The target is a bacterial zinc-binding protein, possibly one domain of a larger chain. The site in question combines a loop and short strand with neighboring helices, and the binder is a nanobody.

Target sequence: MNSRNDEDLRVEPPEEVSMPDNEFKVAVVGCSGIGRLISTVVRQAVYMIERDRPDQVAVVSSGALTGNVEEALDTCRRYPLVLIDGCRPRCATTLANGKDLPVAGVVYAADVIAKGKLSLSGERREELGEKGMAVARAIADEALEKIDWLIADEMVSTL

Starting nanobody: QVQLVESGGGLVQAGGSLRLSCAASRRLSDRFLVAWFRQAPGKEREFVAKINWKDGSTTYGDSVKGRFTISRDKGKNTVYLQMDSLKPEDTAVYYCAAWYFWNDDIDGEEAAYWGQGTQVTVSS

The two are predicted to dock like this:
Amino acid sequence: MNSRNDEDLRVEPPEEVSMPDNEFKVAVVGCSGIGRLISTVVRQAVYMIERDRPDQVAVVSSGALTGNVEEALDTCRRYPLVLIDGCRPRCATTLANGKDLPVAGVVYAADVIAKGKLSLSGERREELGEKGMAVARAIADEALEKIDWLIADEMVSTL
Amino acid sequence: QVQLVESGGGLVQAGGSLRLSCAASRRLSDRFLVAWFRQAPGKEREFVAKINWKDGSTTYGDSVKGRFTISRDKGKNTVYLQMDSLKPEDTAVYYCAAWYFWNDDIDGEEAAYWGQGTQVTVSS
Repeated sequence: MNSRNDEDLRVEPPEEVSMPDNEFKVAVVGCSGIGRLISTVVRQAVYMIERDRPDQVAVVSSGALTGNVEEALDTCRRYPLVLIDGCRPRCATTLANGKDLPVAGVVYAADVIAKGKLSLSGERREELGEKGMAVARAIADEALEKIDWLIADEMVSTL
Repeated sequence: QVQLVESGGGLVQAGGSLRLSCAASRRLSDRFLVAWFRQAPGKEREFVAKINWKDGSTTYGDSVKGRFTISRDKGKNTVYLQMDSLKPEDTAVYYCAAWYFWNDDIDGEEAAYWGQGTQVTVSS
């Protein structure tokens, strides 16, 4: 973001708020669908991310991207894009690549589950219990680490 | 968003040299890796060279080792590919790509920022 050179002018606050924290965001796209338990878990993780960083995260619908909704595509092109994929088809990654969207990071739920020695045994895709919510929290935390680095990188790049 | 712009492509005779540049639209953080790839018509995209933005360490594809040198200038936000001893087989569109280090296990191809490419043609 450019600031005006105020040395040549009377020093006044800019009429527009300086680098607005609200303008920079990280776009988040999660694996969607209702056919798999992991999709429910990923959706909950995306909600946690949005609640934890409401001013810095823009959740974008995978359905809108699939349908080439221009606002969704523009958001994913304008902001760094973090993807959350739940299973081996890597639906969000495949979708983003098929739309030629630049990707800043991918969180793969299977890796998070393995790293944390977590389990989804006994969980139901219709309503998560304690184990499902713990997995969602771990996925969200992994994504938030990347999101926080992306925010920090933006602050450094805007002199 | 990071935007990458390649330049320096062109026509050169075999045995000659060419230097490609890749300029980033904003300052890259020390978390980036930057690489060159190339794609000849009808062939798969091929890894050429990679540089770690932080410490300058490099990796090269087997087909270019000893002939190509990747370097960076942090002050200019630019990565270079010096191509020496060029062969007709080096004819391709050369692409610059950048990715965060956490994407390095997939060489960035699925999670990278890509340039538009610059044509290099090496004549016999």

Every structure and outcome here is computed, not measured. Numbering is sequential along each chain and follows no antibody scheme. All mutations are in the nanobody, and each variant is built on and compared with the reference, the best design so far.

What happens with Ala111Gly, which removes a CDR3 methyl group resting against target Val103?

Prediction: The change is computed to be unfavorable, and the nanobody has no reliable placement. Losing a small hydrophobic contact while loosening the backbone may be the cause.

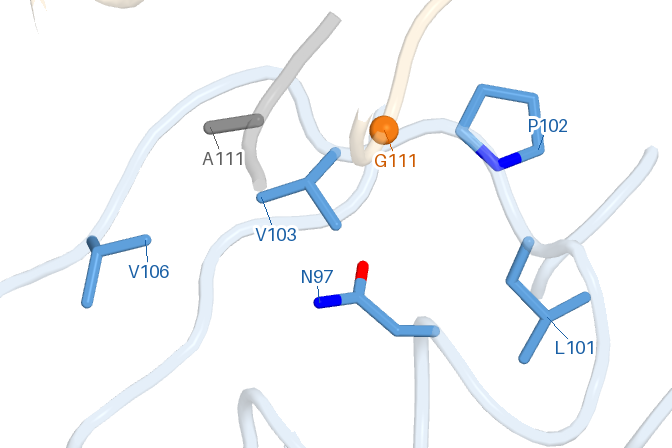
Ala111Gly near target Pro102 and Val103, with the old side chain gray, the new one orange and target residues blue. Each close-up shows one of several predicted models, with close polar atoms joined by dashes; some don't hold up in repeat predictions, and the text doesn't count them.

What about Asn52Lys, at a CDR2 position with no lasting hold on the target?

Prediction: The score is essentially unchanged, and the reference stays. Lysine also finds no steady partner, which probably explains the indifference, although some CDR1 and CDR3 contacts shift.

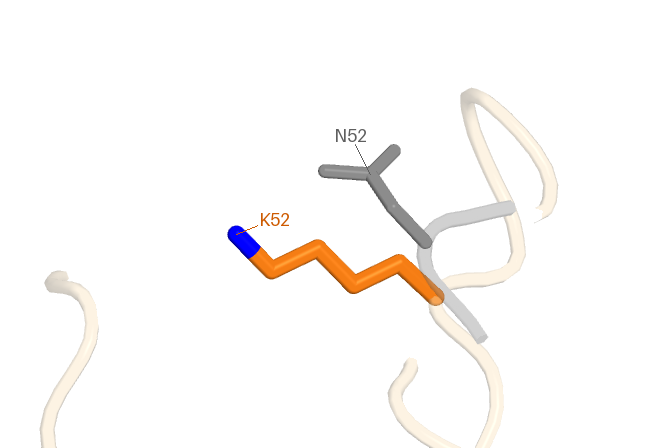
Asn52Lys, with no target residue close enough to draw.

How does Trp102Gln fare? This CDR3 tryptophan lies against target Lys146 and Trp149 and hydrogen-bonds to the backbone of Ala104.

Prediction: It is predicted to bind far worse, with no dependable pose. Glutamine can form hydrogen bonds, but likely cannot replace the broad indole surface.

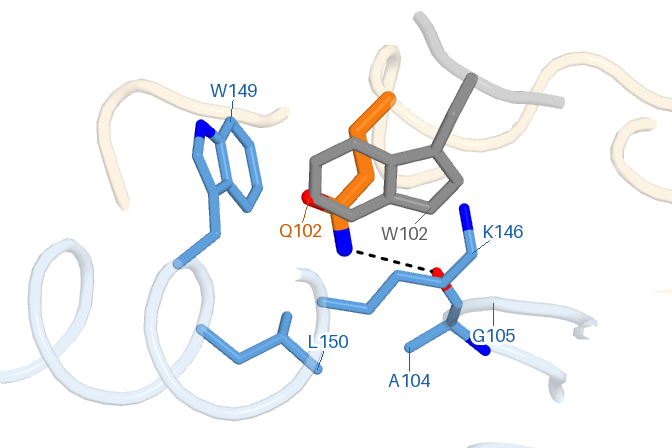
Trp102Gln beside target Ala104, Lys146 and Trp149.

What follows from pairing Arg27Ile with Tyr113Thr? In CDR1, Arg27 only grazes target Val156, Ser157 and Leu159, while Tyr113 in CDR3 leans on target Pro102.

Prediction: The predicted effect is strongly negative, and the docking becomes uncertain. The lost ring against proline is a plausible cause, but this pair cannot separate the two mutations.

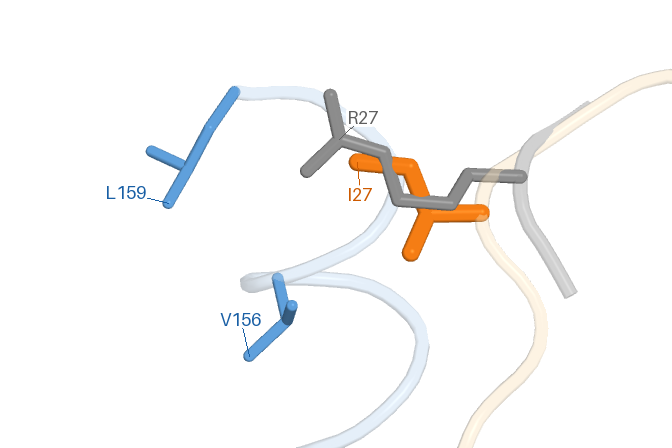
Arg27Ile near target Val156 and Leu159.

What does Tyr113Leu do on its own to that contact with target Pro102?

Prediction: The variant is far inferior by the score and has no convincing pose. Aromatic faces stack well on proline rings, so hydrophobicity alone may not be enough here.

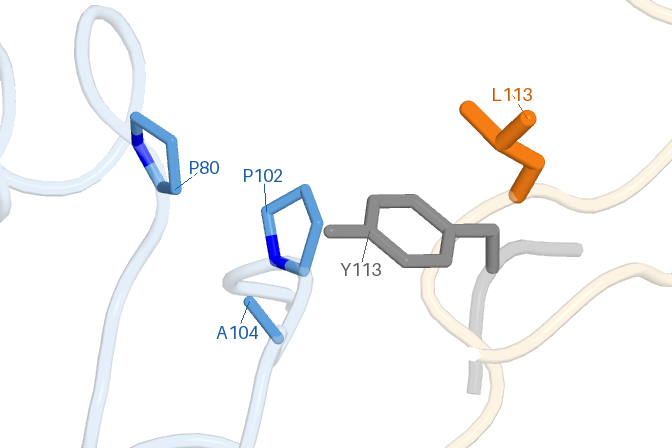
Tyr113Leu among target Pro80, Pro102 and Ala104.

What is the effect of Tyr100Gly? This CDR3 tyrosine touches target Ala104 and Leu150 and hydrogen-bonds to Asp153.

Prediction: The mutation is predicted to diminish binding sharply, leaving the complex poorly defined. Glycine presumably leaves a gap between the target's loop and helix and makes CDR3 floppier.

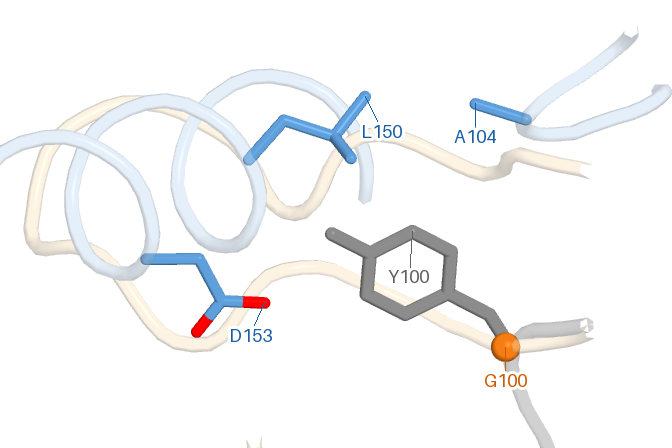
Tyr100Gly overlaid on the reference pose, with target Ala104, Leu150 and Asp153.

How do Glu110Ile and Ala111Gly behave together? In CDR3, Glu110 forms a salt bridge with target Arg90 and touches Thr93, while Ala111 meets target Val103.

Prediction: The pair is predicted to boost binding and becomes the reference. Ile110 nestles against target Val103 and Val106, and the Gly111 backbone hydrogen-bonds to target Asn97 and the Val103 backbone. Elsewhere in CDR3, Asn103 bonds to that same backbone, the Glu109 backbone bonds to target Asn97, and Ile106 reaches target Tyr108.

Ala111Gly alone is unfavorable, so context matters. Isoleucine may supply a hydrophobic anchor while glycine lets the main chain approach, though Glu110Ile is never tested alone.

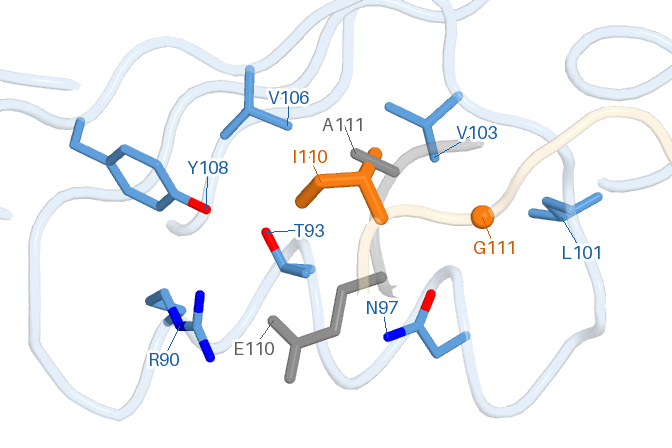
Glu110Ile and Ala111Gly with target Arg90, Asn97, Val103 and Val106.

What comes of Tyr100Lys with Asp107Asn? Tyr100 now sits against target Ala104 and Leu150, and Asp107 in CDR3 forms a salt bridge with target Arg90.

Prediction: This is computed to be highly unfavorable, and no clear binding mode emerges. Putting a charge on a nonpolar patch and removing an ion pair could each contribute.

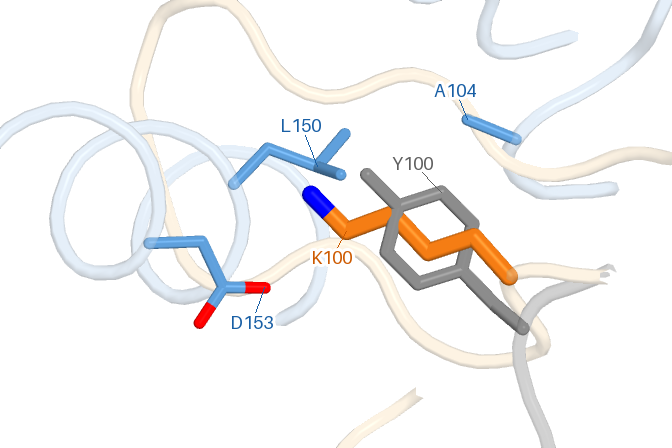
Tyr100Lys overlaid on the reference pose, near target Ala104, Leu150 and Asp153.

How does CDR1 respond to Arg26Asn with Arg31Tyr? Arg26 pairs with target Glu154 and hydrogen-bonds to Ser157, while Arg31 lies along target Trp149 and pairs with Asp153.

Prediction: The variant is predicted to bind worse. Tyr31 still touches target Trp149 and Asp153, but Asn26 has no regular partner, and CDR3 loses its Ile106 and Glu109 contacts. Removing positive charge opposite an acidic helix probably costs more than the ring returns.

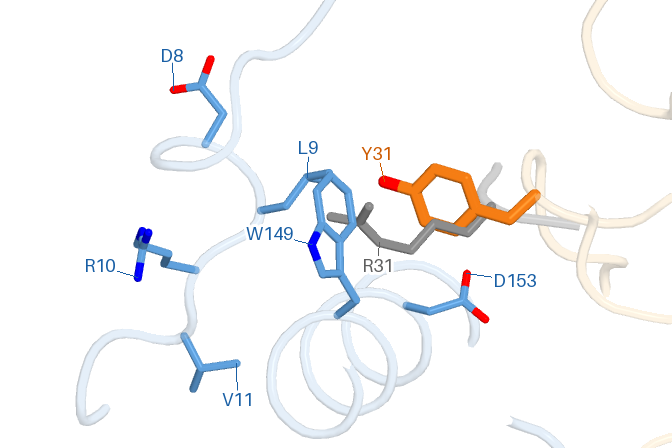
Arg31Tyr near target Trp149, Asp153 and the segment from Asp8 to Val11.

What about Phe101Asp, at a CDR3 residue that makes no consistent target contact?

Prediction: It is superior by the score and joins Ile110 and Gly111 in the reference. Asp101 has no consistent contact either. Nanobody Ser29 and Tyr100 gain contact with target Trp149, Ser29 leaves target Asp153, and Arg26 switches from target Glu154 to Asp153. The effect may be indirect, through loop shape, since the contacts do not clearly explain it.

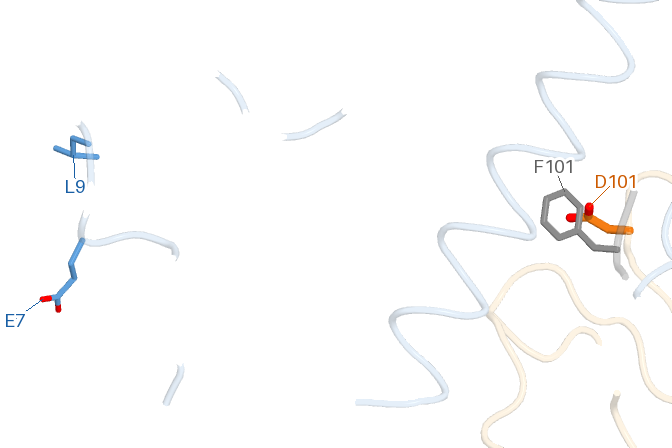
Phe101Asp with target Glu7 and Leu9.

What do Trp102Tyr and Asn103Ser do together? Trp102 touches target Lys146, Trp149 and Leu150 and bonds to the Ala104 backbone. Nanobody Asn103 hydrogen-bonds to the backbone of target Val103 and Ala104.

Prediction: Predicted binding falls steeply, and the pose is unresolved. Both substitutions are conservative but smaller, so either may fall short of its partners.

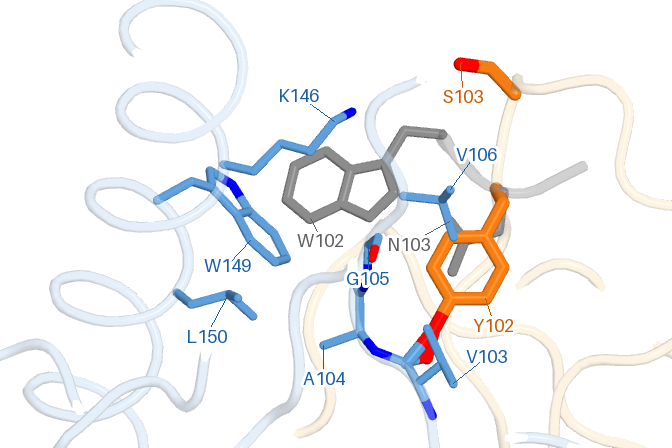
Trp102Tyr and Asn103Ser with target Val103, Ala104, Lys146, Trp149 and Leu150.

How does Arg31Tyr fare alongside Tyr100Ser? Both original residues touch target Trp149, and Tyr100 also covers target Ala104 and Leu150.

Prediction: The combination is much inferior by the score, with no trustworthy placement. Tyr31 keeps a pose in an earlier variant, so suspicion falls on the small serine, though the backgrounds differ.

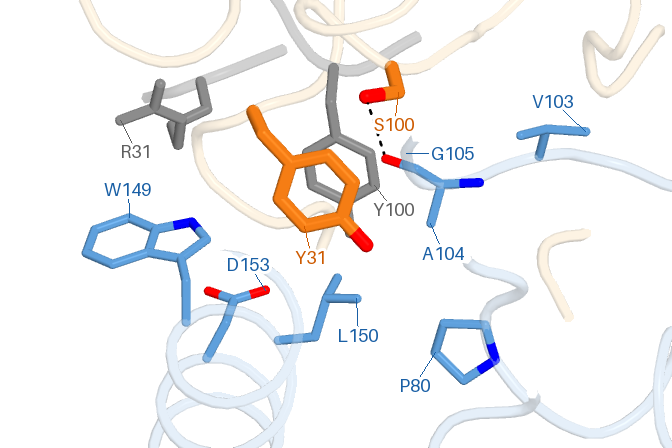
Tyr100Ser and Arg31Tyr with target Ala104, Trp149, Leu150 and Asp153.

What does Arg31Val alone do, given that the arginine runs along target Trp149?

Prediction: The predicted effect is large and negative, and the nanobody's position is left in doubt. Short, branched valine probably cannot reach across the indole as arginine or tyrosine can.

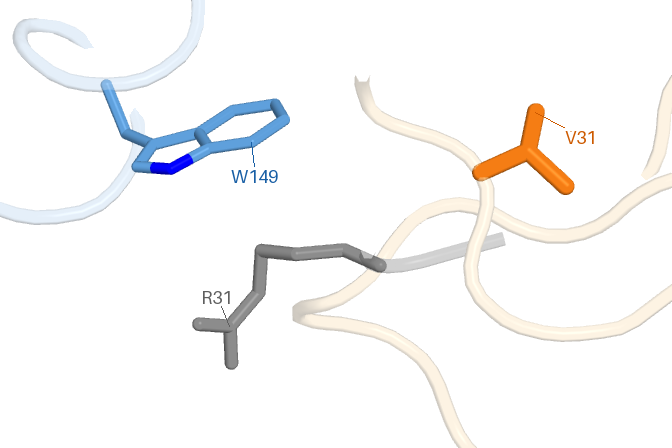
Arg31Val overlaid on the reference pose, beside target Trp149.

What happens when Tyr113Val replaces the ring lying on target Pro102?

Prediction: It is predicted to diminish binding. Val113 only brushes the proline, Gly111 loses its bond to target Asn97, and the CDR1 contacts rearrange. This again suggests that an aromatic face fits best, although the penalty is milder than for leucine in the starting design.

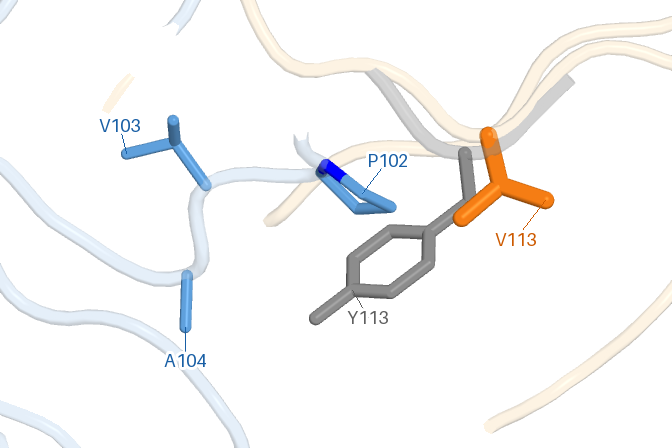
Tyr113Val with target Pro102, Val103 and Ala104.

What results from Tyr100Thr with Gly111Asp? Tyr100 spans target Ala104, Trp149 and Leu150, while the Gly111 backbone bonds to target Asn97 and Val103.

Prediction: The variant is computed to be very unfavorable and lacks a credible pose. Threonine may underfill the tyrosine's space, and aspartate may crowd the close backbone approach.

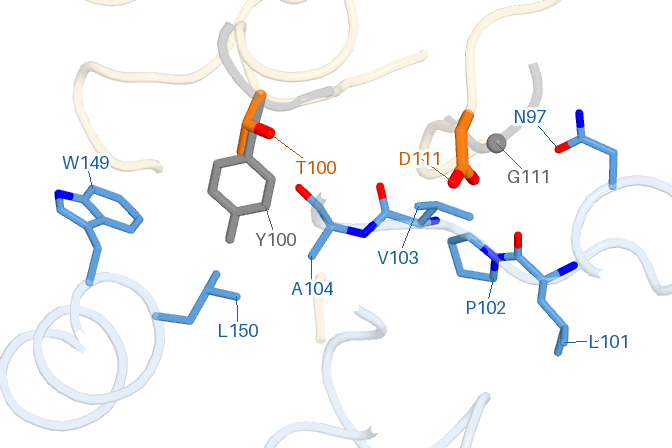
Gly111Asp and Tyr100Thr overlaid on the reference pose, with target Asn97, Val103, Trp149 and Leu150.

How do Trp102Met and Ile106Asp compare with the reference? Trp102 links the target's Ala104 backbone to Lys146, Trp149 and Leu150, whereas Ile106 just skims target Arg90.

Prediction: They are predicted to bind much worse, with no settled arrangement. Methionine lacks the indole's flat face and hydrogen-bond donor, a likely cause, though the aspartate may share the blame.

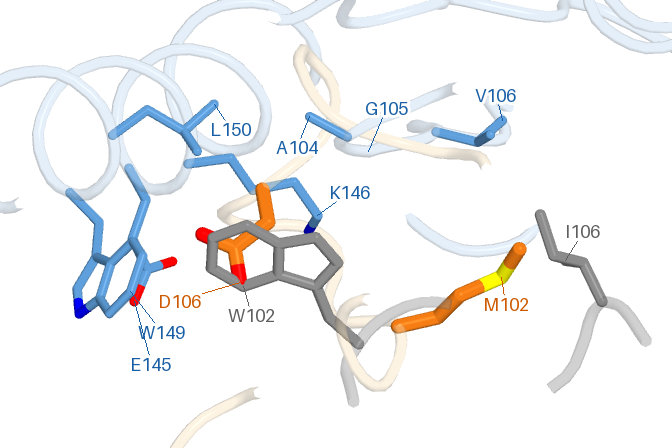
Trp102Met and Ile106Asp overlaid on the reference pose, with target Ala104, Lys146, Trp149 and Leu150.

What about Tyr100Met with Gly111Phe? These replace the ring against target Ala104, Trp149 and Leu150, and the glycine bonded to target Asn97 and Val103.

Prediction: The pair scores far below the reference and cannot be placed with confidence. Methionine may fill the tyrosine's space poorly, or phenylalanine may hold the two backbones apart.

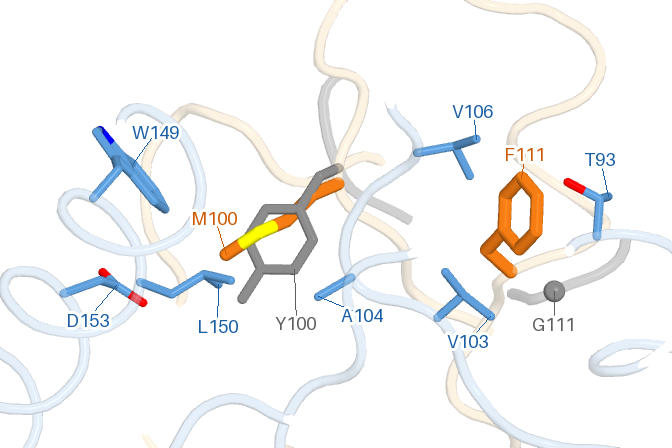
Gly111Phe and Tyr100Met with target Val103, Ala104, Trp149 and Leu150.

The best design overall carries Phe101Asp, Glu110Ile and Ala111Gly. It is predicted to bind far better than the start, with moderate confidence in the modelled interface.

Final nanobody: QVQLVESGGGLVQAGGSLRLSCAASRRLSDRFLVAWFRQAPGKEREFVAKINWKDGSTTYGDSVKGRFTISRDKGKNTVYLQMDSLKPEDTAVYYCAAWYDWNDDIDGEIGAYWGQGTQVTVSS

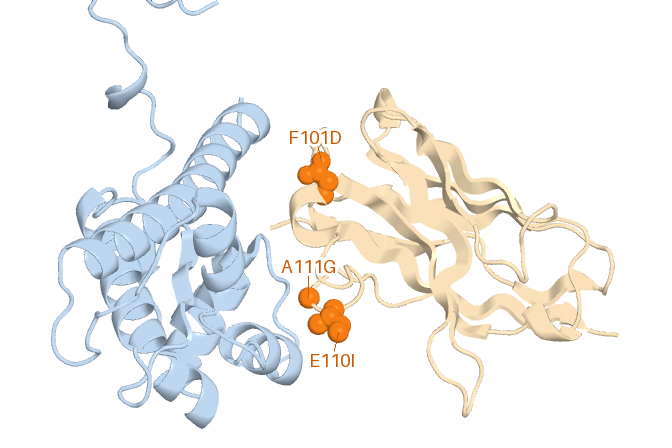
The final complex, with the target pale blue, the nanobody pale orange and side chains that differ from the start as orange spheres.

The predictions favor a nanobody with large aromatic residues in CDR3: Tyr100 and Trp102 against target Ala104, Trp149 and Leu150, and Tyr113 against target Pro102. They also favor hydrogen bonds to the target's backbone at Val103 and Ala104, supplied by nanobody Trp102, Asn103 and Gly111. Glycine at 111 is favored in company with Ile110, which rests against target Asn97 in the final model.

In CDR1, the models prefer the long Arg31 beside target Trp149, and they place Arg26 and Arg27 opposite target Asp153. Away from direct contact, aspartate is preferred to phenylalanine at nanobody position 101, while position 52 accepts asparagine or lysine.

By these predictions, avoid shrinking or replacing the aromatics at 100, 102 and 113, and avoid valine at 31. Stripping positive charge from CDR1 or putting a larger side chain at 111 also looks risky, though that evidence comes only from paired mutations.